# Tuning a nanobody against an archaeal aspartyl protease

The starting design is a nanobody (VHH) directed at an aspartyl protease, possibly just one domain of it, from the TACK group of archaea.

Target: MLEPLIRENDMGKTMITIKLYGPSGTAELESLVDTGVTFTKISRSLASKIGLKPKRNILTQVATGEFVSRSAGTLEGELEGVKDLIPVVIGEDHEPAVIGYTTLEILGFKVNPITEKLESTHAVEY

Starting nanobody: QVQLVESGGGLVQAGDSLRLSCAASGRTFSSYNMGWFRQALGKEREFVAVISASGGSTYYTDSVKGRFTISRDNAKNTVYLQMNSLKPEDTAVYYCARTVRRHIDFDNLEAAFDYWGQGTQVTVSS

This is the structural model for those sequences.
């Protein structure tokens, strides 16, 4: 039986859904994980819908290498029953959302690079 | 082991120019974004300028735009800060730093940058 062709240049694609809790509502964000991205990026309209009030700017390097200042804030995110405060940056509505690695680290998860699936990193406790 | 060594500081009069240099050890200098930061006596360290790994993109804090220029020479593993039209409020210890991170949170510089130099003093008299 022939193996499926897997291109060596394909990056693993991991889609997850996190629940976001804002002052004016909640939302579910289904998005790709990009472990090369520090902060989760949400759209301006989603941020407005849930009432996120950004408190600071973060300098972000976009794919072209240019630095842009983006509004940033903190909100509660939930993944697989684990809930904690996560940092987010606000992008324009035409930009795709992305889940960054700090959201995964804060919530205690990682992407397995072989299976491309989400795994818990929570240590066994005493 | 990576080391970052700043040089070129000194005592100058308002209106003068200085050029700071930061020499980096190690093989992979061209893979890192580089930044300049400063800390005045009794104040928190603040962002001054950043340059992309390729040197193609820069970003400056507002108080230095038009007066300071960040540049790099990847063949010499060196980043520079040309400081023109110096003012007494530019008096500070100047630090260079490096990162692979695409986000710079100005409220958490230690998380944004991996390694820091020891600093060079710039003093601008009236």
């Amino acid at each position: 039986m022939l193996e499926p062709l897997i291109r060596e240049n394909d990056m693993g694609k991991t889609m997850i859904t996190i629940k976001l809790y804002g002052p004016s509502g909640t939302a579910e964000l289904e998005s790709l994980v990009d472990t090369g991205v520090t902060f989760t990026k949400i759209s301006r309209s989603l941020a407005s819908k849930i009432g996120l009030k950004p408190k600071r700017n973060i300098l972000t390097q976009v794919a072209t290498g240019e630095f842009v200042s983006r509004s940033a804030g903190t909100l509660e995110g939930e993944l697989e029953g684990v809930k904690d405060l996560i940092p987010v940056v606000i992008g324009e509505d035409h930009e795709p959302a992305v889940i960054g690695y700090t959201t995964l680290e804060i919530l205690g998860f990682k992407v397995n690079p072989i299976t491309e699936k989400l795994e818990s990193t929570h240590a066994v406790e005493y | 082991q990576v080391q970052l060594v700043e040089s070129g500081g000194g005592l100058v009069q308002a209106g003068d120019s200085l050029r700071l240099s930061c020499a980096a050890s190690g093989r992979t200098f061209s893979s890192y974004n580089m930044g300049w930061f400063r800390q005045a006596l009794g104040k928190e360290r603040e962002f001054v300028a950043v340059i992309s790994a390729s040197g193609g993109s820069t970003y400056y804090t507002d108080s230095v735009k038009g007066r300071f220029t960040i540049s790099r020479d990847n063949a010499k593993n060196t980043v520079y800060l040309q400081m023109n039209s110096l003012k007494p409020e530019d008096t500070a210890v100047y630090y260079c730093a490096r990162t692979v991170r695409r986000h710079i949170d100005f409220d958490n510089l230690e998380a944004a940058f991996d390694y820091w130099g020891q600093g060079t003093q710039v003093t601008v008299s009236s």

Numbering is sequential along each chain, without an antibody scheme. All structures are modeled, so read every binding effect as a prediction rather than a measurement.

CDR3 lies along a target strand, with binder Arg102 and Ile104 pairing backbone to backbone with target Gln61 and Leu59. Binder His103 leans on target Val37 through Phe39, and binder Asp105 forms a salt bridge with target Arg56. CDR2 gathers around target Phe67, while Asn33 of CDR1 hydrogen-bonds to target Gln61.

Each variant is built on the best design so far, its parent. Substitutions are always in the binder.

## 1. Asn33→His and Tyr59→Ile

With Asn33→His and Tyr59→Ile, the binder is predicted to fall far below the parent. No reliable pose emerges. Asn33 bonded to target Gln61, and the Tyr59 ring lay against target Leu59 and Phe67. Disturbing either could be responsible.

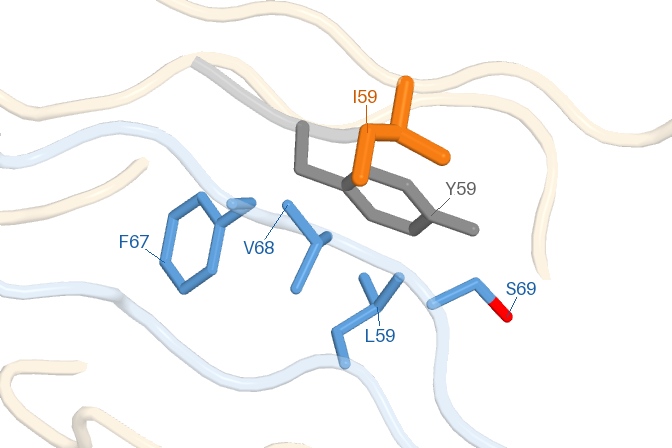
Tyr59→Ile near target Leu59, Phe67 and Ser69, with the old side chain gray, the new one orange and target residues blue. In every panel, a dashed line is a polar contact in that particular model; the description keeps to bonds found in a majority of the models.

## 2. Thr99→Leu and His103→Glu

Thr99→Leu plus His103→Glu in CDR3 strengthens predicted binding. Where histidine only packed, Glu103 hydrogen-bonds to both the backbone and side chain of target Thr38, which plausibly suits a carboxylate. Leu99 just grazes target Phe67, and binder Asp107 gains a salt bridge to target Arg56. This pair becomes the parent.

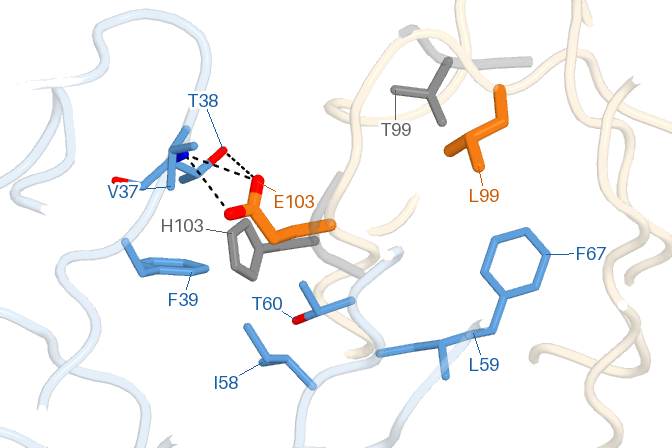
His103→Glu and Thr99→Leu with target Thr38, Phe39, Thr60 and Phe67.

## 3. Ile51→Asp and Ser52→Met

The model says Ile51→Asp with Ser52→Met greatly weakens the interface. It cannot place the binder with confidence. Ser52 sat against target Phe67, which Ile51 only brushed. Methionine may crowd that ring, or a charge at the normally inward-facing position 51 may unsettle CDR2.

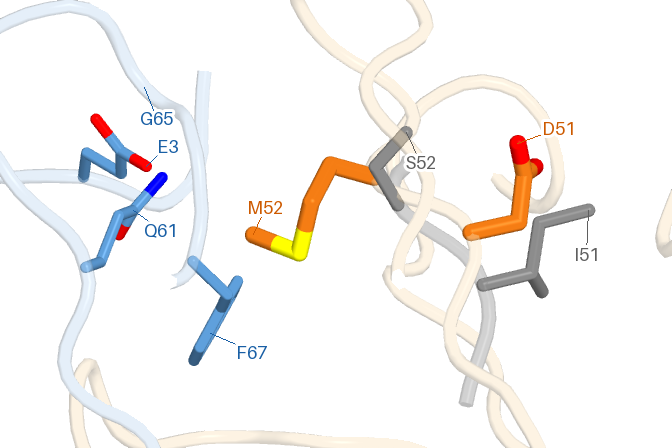
Ser52→Met and Ile51→Asp near target Gln61, Gly65 and Phe67.

## 4. Tyr59→Phe and Glu103→Val

Carrying Tyr59→Phe and Glu103→Val, the binder is expected to track the parent closely. Phe59 keeps the contacts with target Leu59 and Phe67 and adds Ser69. Val103 trades hydrogen bonds for packing on target Thr38, Phe39 and Ile58, and the binder's Asp107 bridge disappears. Gains may offset losses, and the parent stays.

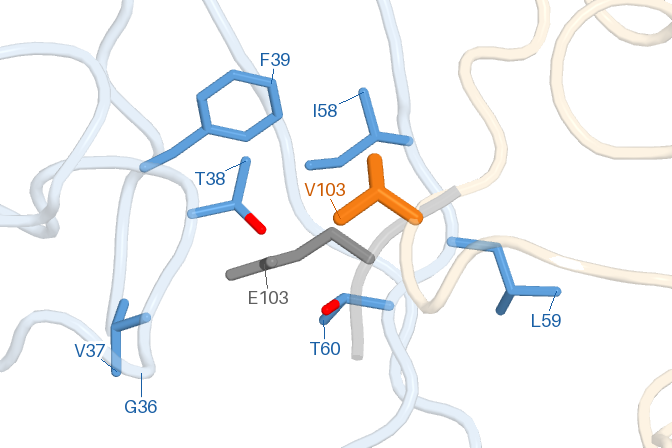
Glu103→Val beside target Thr38, Phe39 and Ile58.

## 5. Ser52→Tyr and Glu103→Phe

Ser52→Tyr together with Glu103→Phe sharply weakens predicted binding. There is no dependable pose. One large ring replaces a small residue against target Phe67, and another removes the hydrogen bonds to target Thr38. Crowding at either site is plausible.

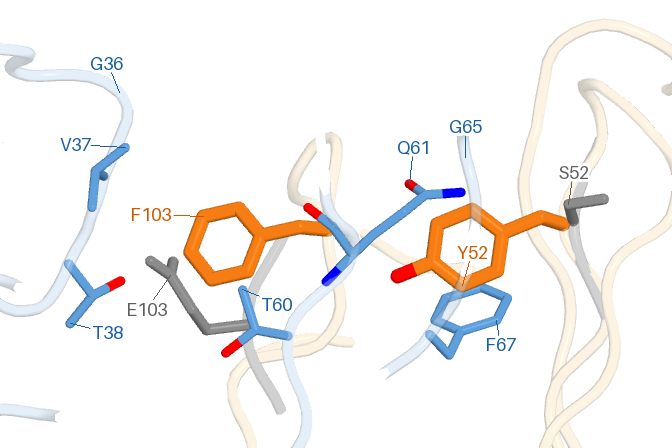
Glu103→Phe and Ser52→Tyr, laid onto the parent's pose, near target Thr38, Thr60 and Phe67.

## 6. Asp105→Tyr and Phe106→Leu

In the model, Asp105→Tyr with Phe106→Leu greatly strengthens the interface. Tyr105 gives up aspartate's salt bridge and lies against target Phe39, Arg56 and Ile58, a largely nonpolar surface that should suit a ring. Phe106 touched only target Leu59, whereas Leu106 also reaches Asn57 and Ile58 and pairs with the Asn57 backbone.

The slimmer side chain may let CDR3 extend its strand pairing, though the two effects cannot be separated. Binder Leu99 also settles onto target Phe67, and binder Ser57 bonds to that residue's backbone. Both substitutions carry forward.

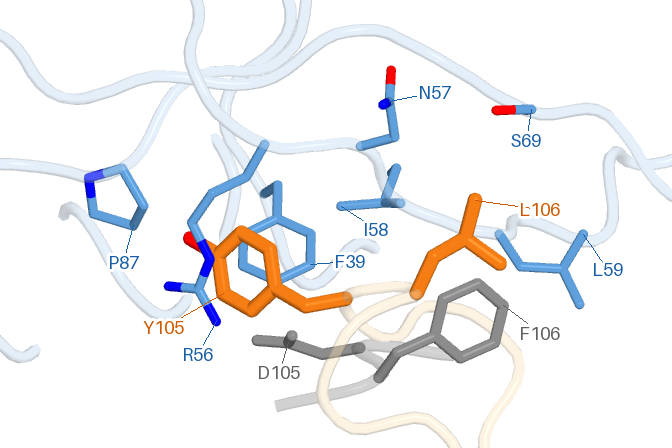
Asp105→Tyr and Phe106→Leu along target Phe39 and Arg56 through Leu59.

## 7. Ile104→Lys and Ala111→Ser

Given Ile104→Lys and Ala111→Ser, the binder is predicted to underperform the parent badly. Lys104 loses the backbone pairing with target Leu59 and only skims Gln61, while binder Arg102 loses its own pairing with Gln61. Position 111 has no steady contact either way. CDR3 seems to slip, but the contacts don't reveal which substitution is responsible.

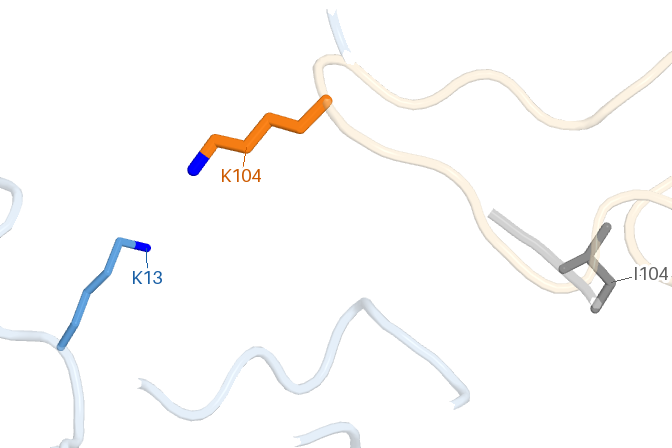
Ile104→Lys near target Lys13, with the parent laid onto the new pose.

## 8. Ser57→Thr and Tyr105→His

Ser57→Thr plus Tyr105→His weakens predicted binding severely. The complex has no convincing pose. Ser57 touched target Glu66 and bonded to the Phe67 backbone, an arrangement that branching could disturb. The smaller, more polar histidine may also cover target Phe39 and Ile58 poorly.

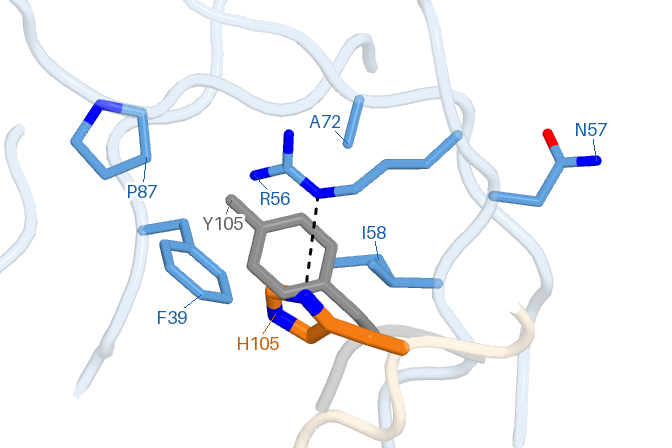
Tyr105→His facing target Phe39, Arg56 and Ile58.

## 9. Asn33→Ser and Leu109→Arg

The model finds that Asn33→Ser with Leu109→Arg greatly weakens the interface. Placement is uncertain here too. Serine may be too short to replace Asn33 against target Gln61 and Phe67, and arginine puts a charge where CDR3's Leu109 rested on hydrophobic target Leu59.

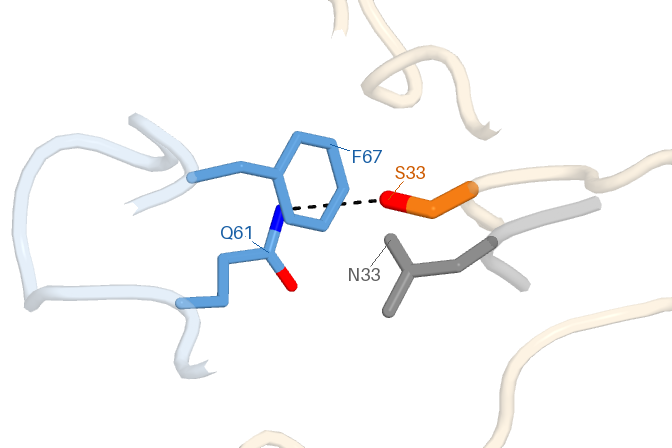
Asn33→Ser beside target Gln61 and Phe67.

## 10. Ser57→Lys and Tyr105→Phe

With Ser57→Lys and Tyr105→Phe, the binder is expected to trail the parent by a wide margin. Phe105 keeps tyrosine's packing partners, and Lys57 gains a salt bridge to target Glu66 while losing the Phe67 backbone bond. Elsewhere, binder Leu99 leaves target Phe67 and binder Glu103 loses contacts with target Thr38. The new bridge apparently cannot pay for those shifts.

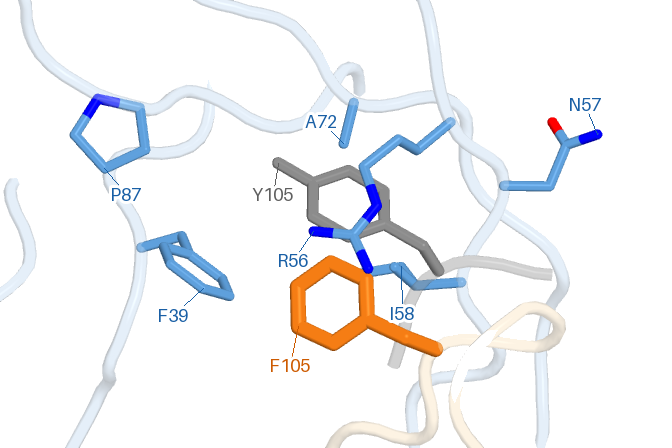
Tyr105→Phe against target Phe39, Arg56 and Ile58.

## 11. Ser57→Gln and Leu109→Ile

Ser57→Gln plus Leu109→Ile leaves predicted binding about as it is. Gln57 exchanges serine's hydrogen bond for packing along target Gly65 through Phe67, so that bond looks dispensable. Ile109 retains only a light touch on target Leu59. The parent is kept.

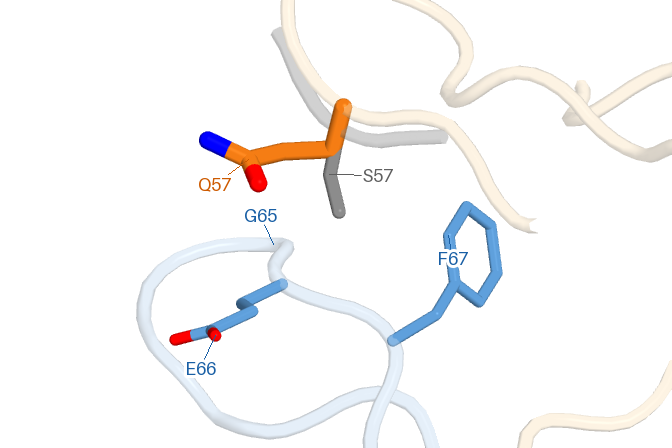
Ser57→Gln alongside target Gly65, Glu66 and Phe67.

## 12. Ser57→Asp and Tyr105→Glu

According to the model, Ser57→Asp with Tyr105→Glu weakens the interface drastically. Glu105 touches only target Ile58, losing Phe39 and forming no bridge to Arg56. Asp57 packs beside target Glu66, where like charges may repel. Binder Asn33 and Leu99 also come off target Phe67.

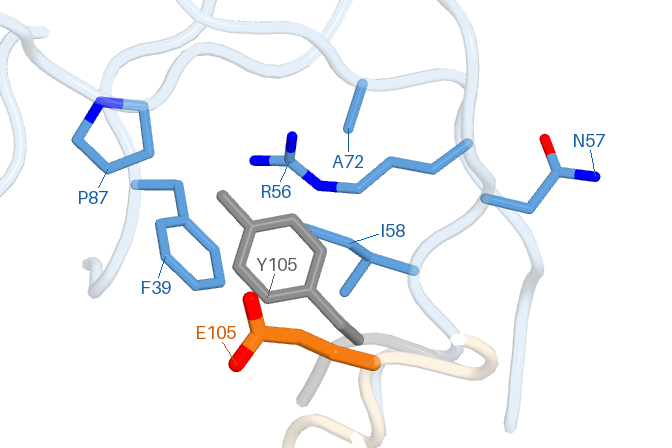
Tyr105→Glu near target Phe39, Arg56 and Ile58.

## 13. Glu103→Lys and Leu106→Phe

Carrying Glu103→Lys and Leu106→Phe, the binder is predicted to do far worse than the parent. No trustworthy pose results. Glu103 was bonding to target Thr60 and the Thr38 and Phe39 backbone, and lysine cannot accept hydrogen bonds as a carboxylate does. Phe106 restores the residue that lacked pairing with target Asn57.

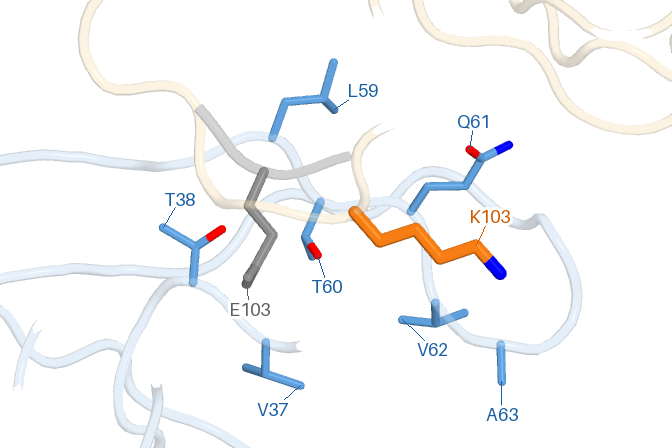
Glu103→Lys, laid onto the parent's pose, near target Val37, Thr38 and Thr60.

## 14. Ser52→Thr and Leu106→Met

Ser52→Thr with Leu106→Met weakens predicted binding. Thr52 still sits on target Phe67, and Met106 keeps all of leucine's contacts while adding target Ser69. The contacts don't explain the drop, although threonine's extra methyl or methionine's flexibility might contribute.

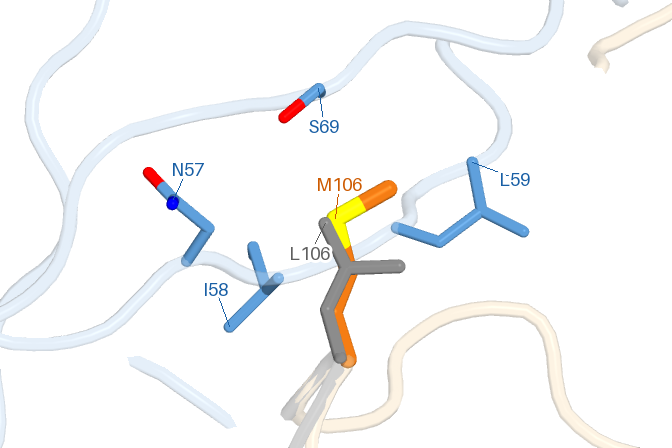
Leu106→Met beside target Asn57, Ile58, Leu59 and Ser69.

## 15. Tyr105→Asp and Leu106→Tyr

The model says Tyr105→Asp with Leu106→Tyr greatly weakens the interface. Asp105 recovers its salt bridge to target Arg56, but Tyr106 touches only target Leu59 and loses the Asn57 pairing. This resembles the arrangement before variant 6, suggesting that the bridge is worth less than what replaced it.

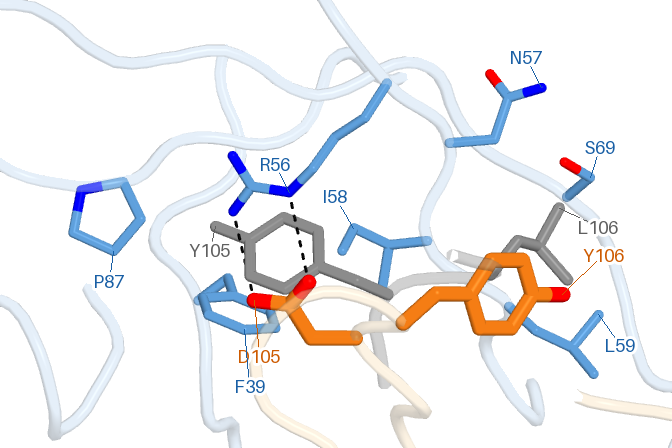
Tyr105→Asp and Leu106→Tyr along target Phe39 and Arg56 through Leu59.

## 16. Arg101→Glu and Ile104→Lys

With Arg101→Glu and Ile104→Lys, the binder is predicted to outbind the parent. Position 101 has no steady contact before or after. Lys104 keeps the backbone pairing with target Leu59, and binder Arg102 gains a hydrogen bond to the target Gly36 backbone.

The same lysine appeared in variant 7, so its effect seems to depend on context. Perhaps Glu101 balances the added positive charge in CDR3. This becomes the parent.

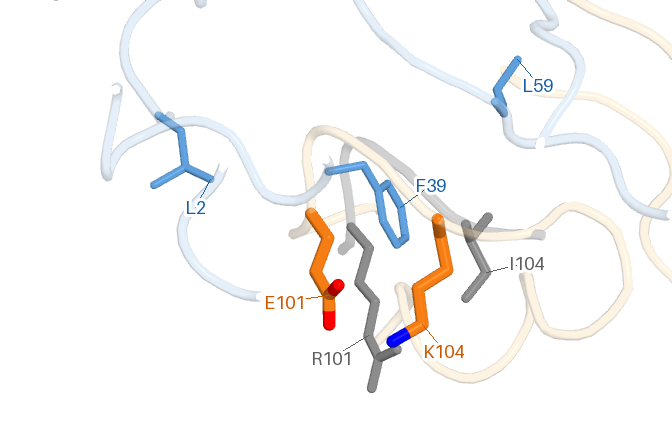
Ile104→Lys and Arg101→Glu with target Leu2, Phe39 and Leu59.

## 17. Glu103→Tyr and Leu106→Tyr

Glu103→Tyr plus Leu106→Tyr sharply weakens predicted binding. Tyr106 keeps the pairing with target Asn57 this time and even bonds to Ser69. Tyr103, however, replaces glutamate's hydrogen bonds with packing alone. Binder Arg102 loses target Gly36 and binder Tyr105 loses target Phe39, suggesting that the added bulk displaces neighbors.

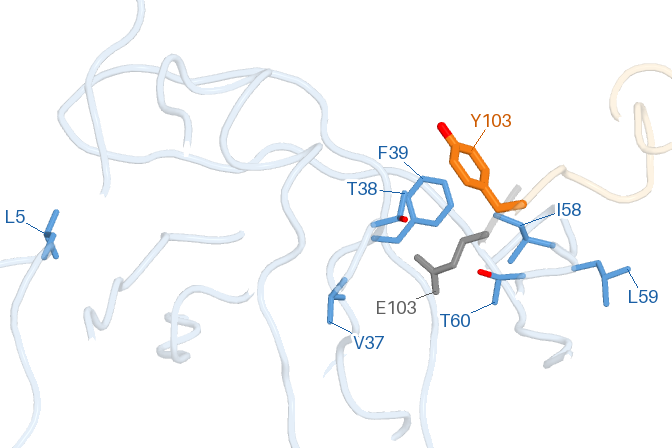
Glu103→Tyr near target Thr38, Phe39, Ile58 and Thr60.

## 18. Arg102→Asp and Asp107→Ala

In the model, Arg102→Asp with Asp107→Ala severely weakens the interface. The binder finds no reliable pose. Arg102 bonded to the backbones of target Gly36 and Gln61, and aspartate is shorter and oppositely charged. Ala107 cannot keep the salt bridge to target Arg56. Either loss could matter.

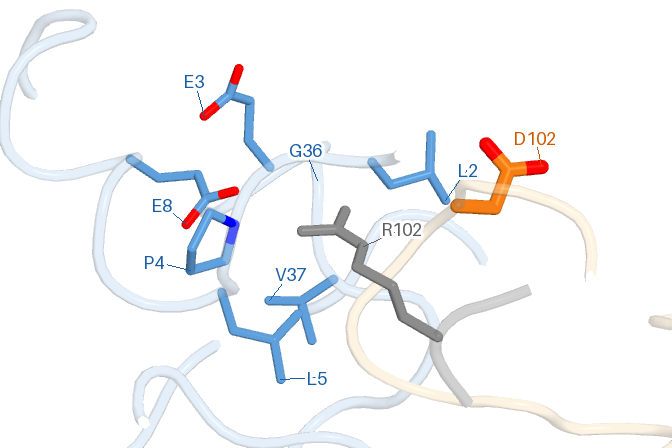
Arg102→Asp, laid onto the parent's pose, near target Glu3, Glu8, Gly36 and Val37.

## What this target wants

The best design is variant 16, predicted to bind far better than the start, with a confidently modeled interface. It carries Thr99→Leu, Arg101→Glu, His103→Glu, Ile104→Lys, Asp105→Tyr and Phe106→Leu, all in CDR3.

Final nanobody: QVQLVESGGGLVQAGDSLRLSCAASGRTFSSYNMGWFRQALGKEREFVAVISASGGSTYYTDSVKGRFTISRDNAKNTVYLQMNSLKPEDTAVYYCARLVEREKYLDNLEAAFDYWGQGTQVTVSS

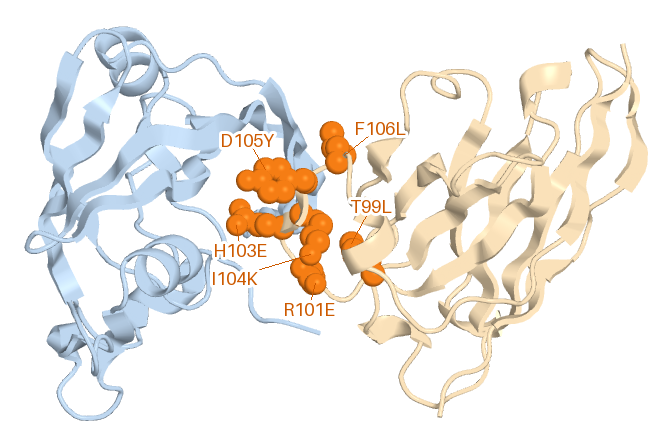
The final complex, with the target pale blue, the binder pale orange and side chains that differ from the start as orange spheres.

Every variant changed two residues, so individual preferences are inferences. The predictions favor a CDR3 that pairs as a strand, with binder positions 102, 104 and 106 bonding to the backbone of target Gln61, Leu59 and Asn57. They favor arginine at 102, lysine at 104 when accompanied by Glu101, and leucine at 106. Binder Glu103 suits the hydrogen-bond donors of target Thr38, Phe39 and Thr60, though valine was tolerated earlier. Binder Tyr105 covers target Phe39, Arg56 and Ile58, leaving the salt bridge to binder Asp107.

Around target Phe67 and Leu59, the predictions favor keeping binder Asn33, a small Ser52, a neutral serine or glutamine at 57, an aromatic ring at 59, and aliphatic residues at 99 and 109. They disfavor extra bulk at 52, charge at 57, large rings or lysine at 103, acids at 105 and aromatics at 106.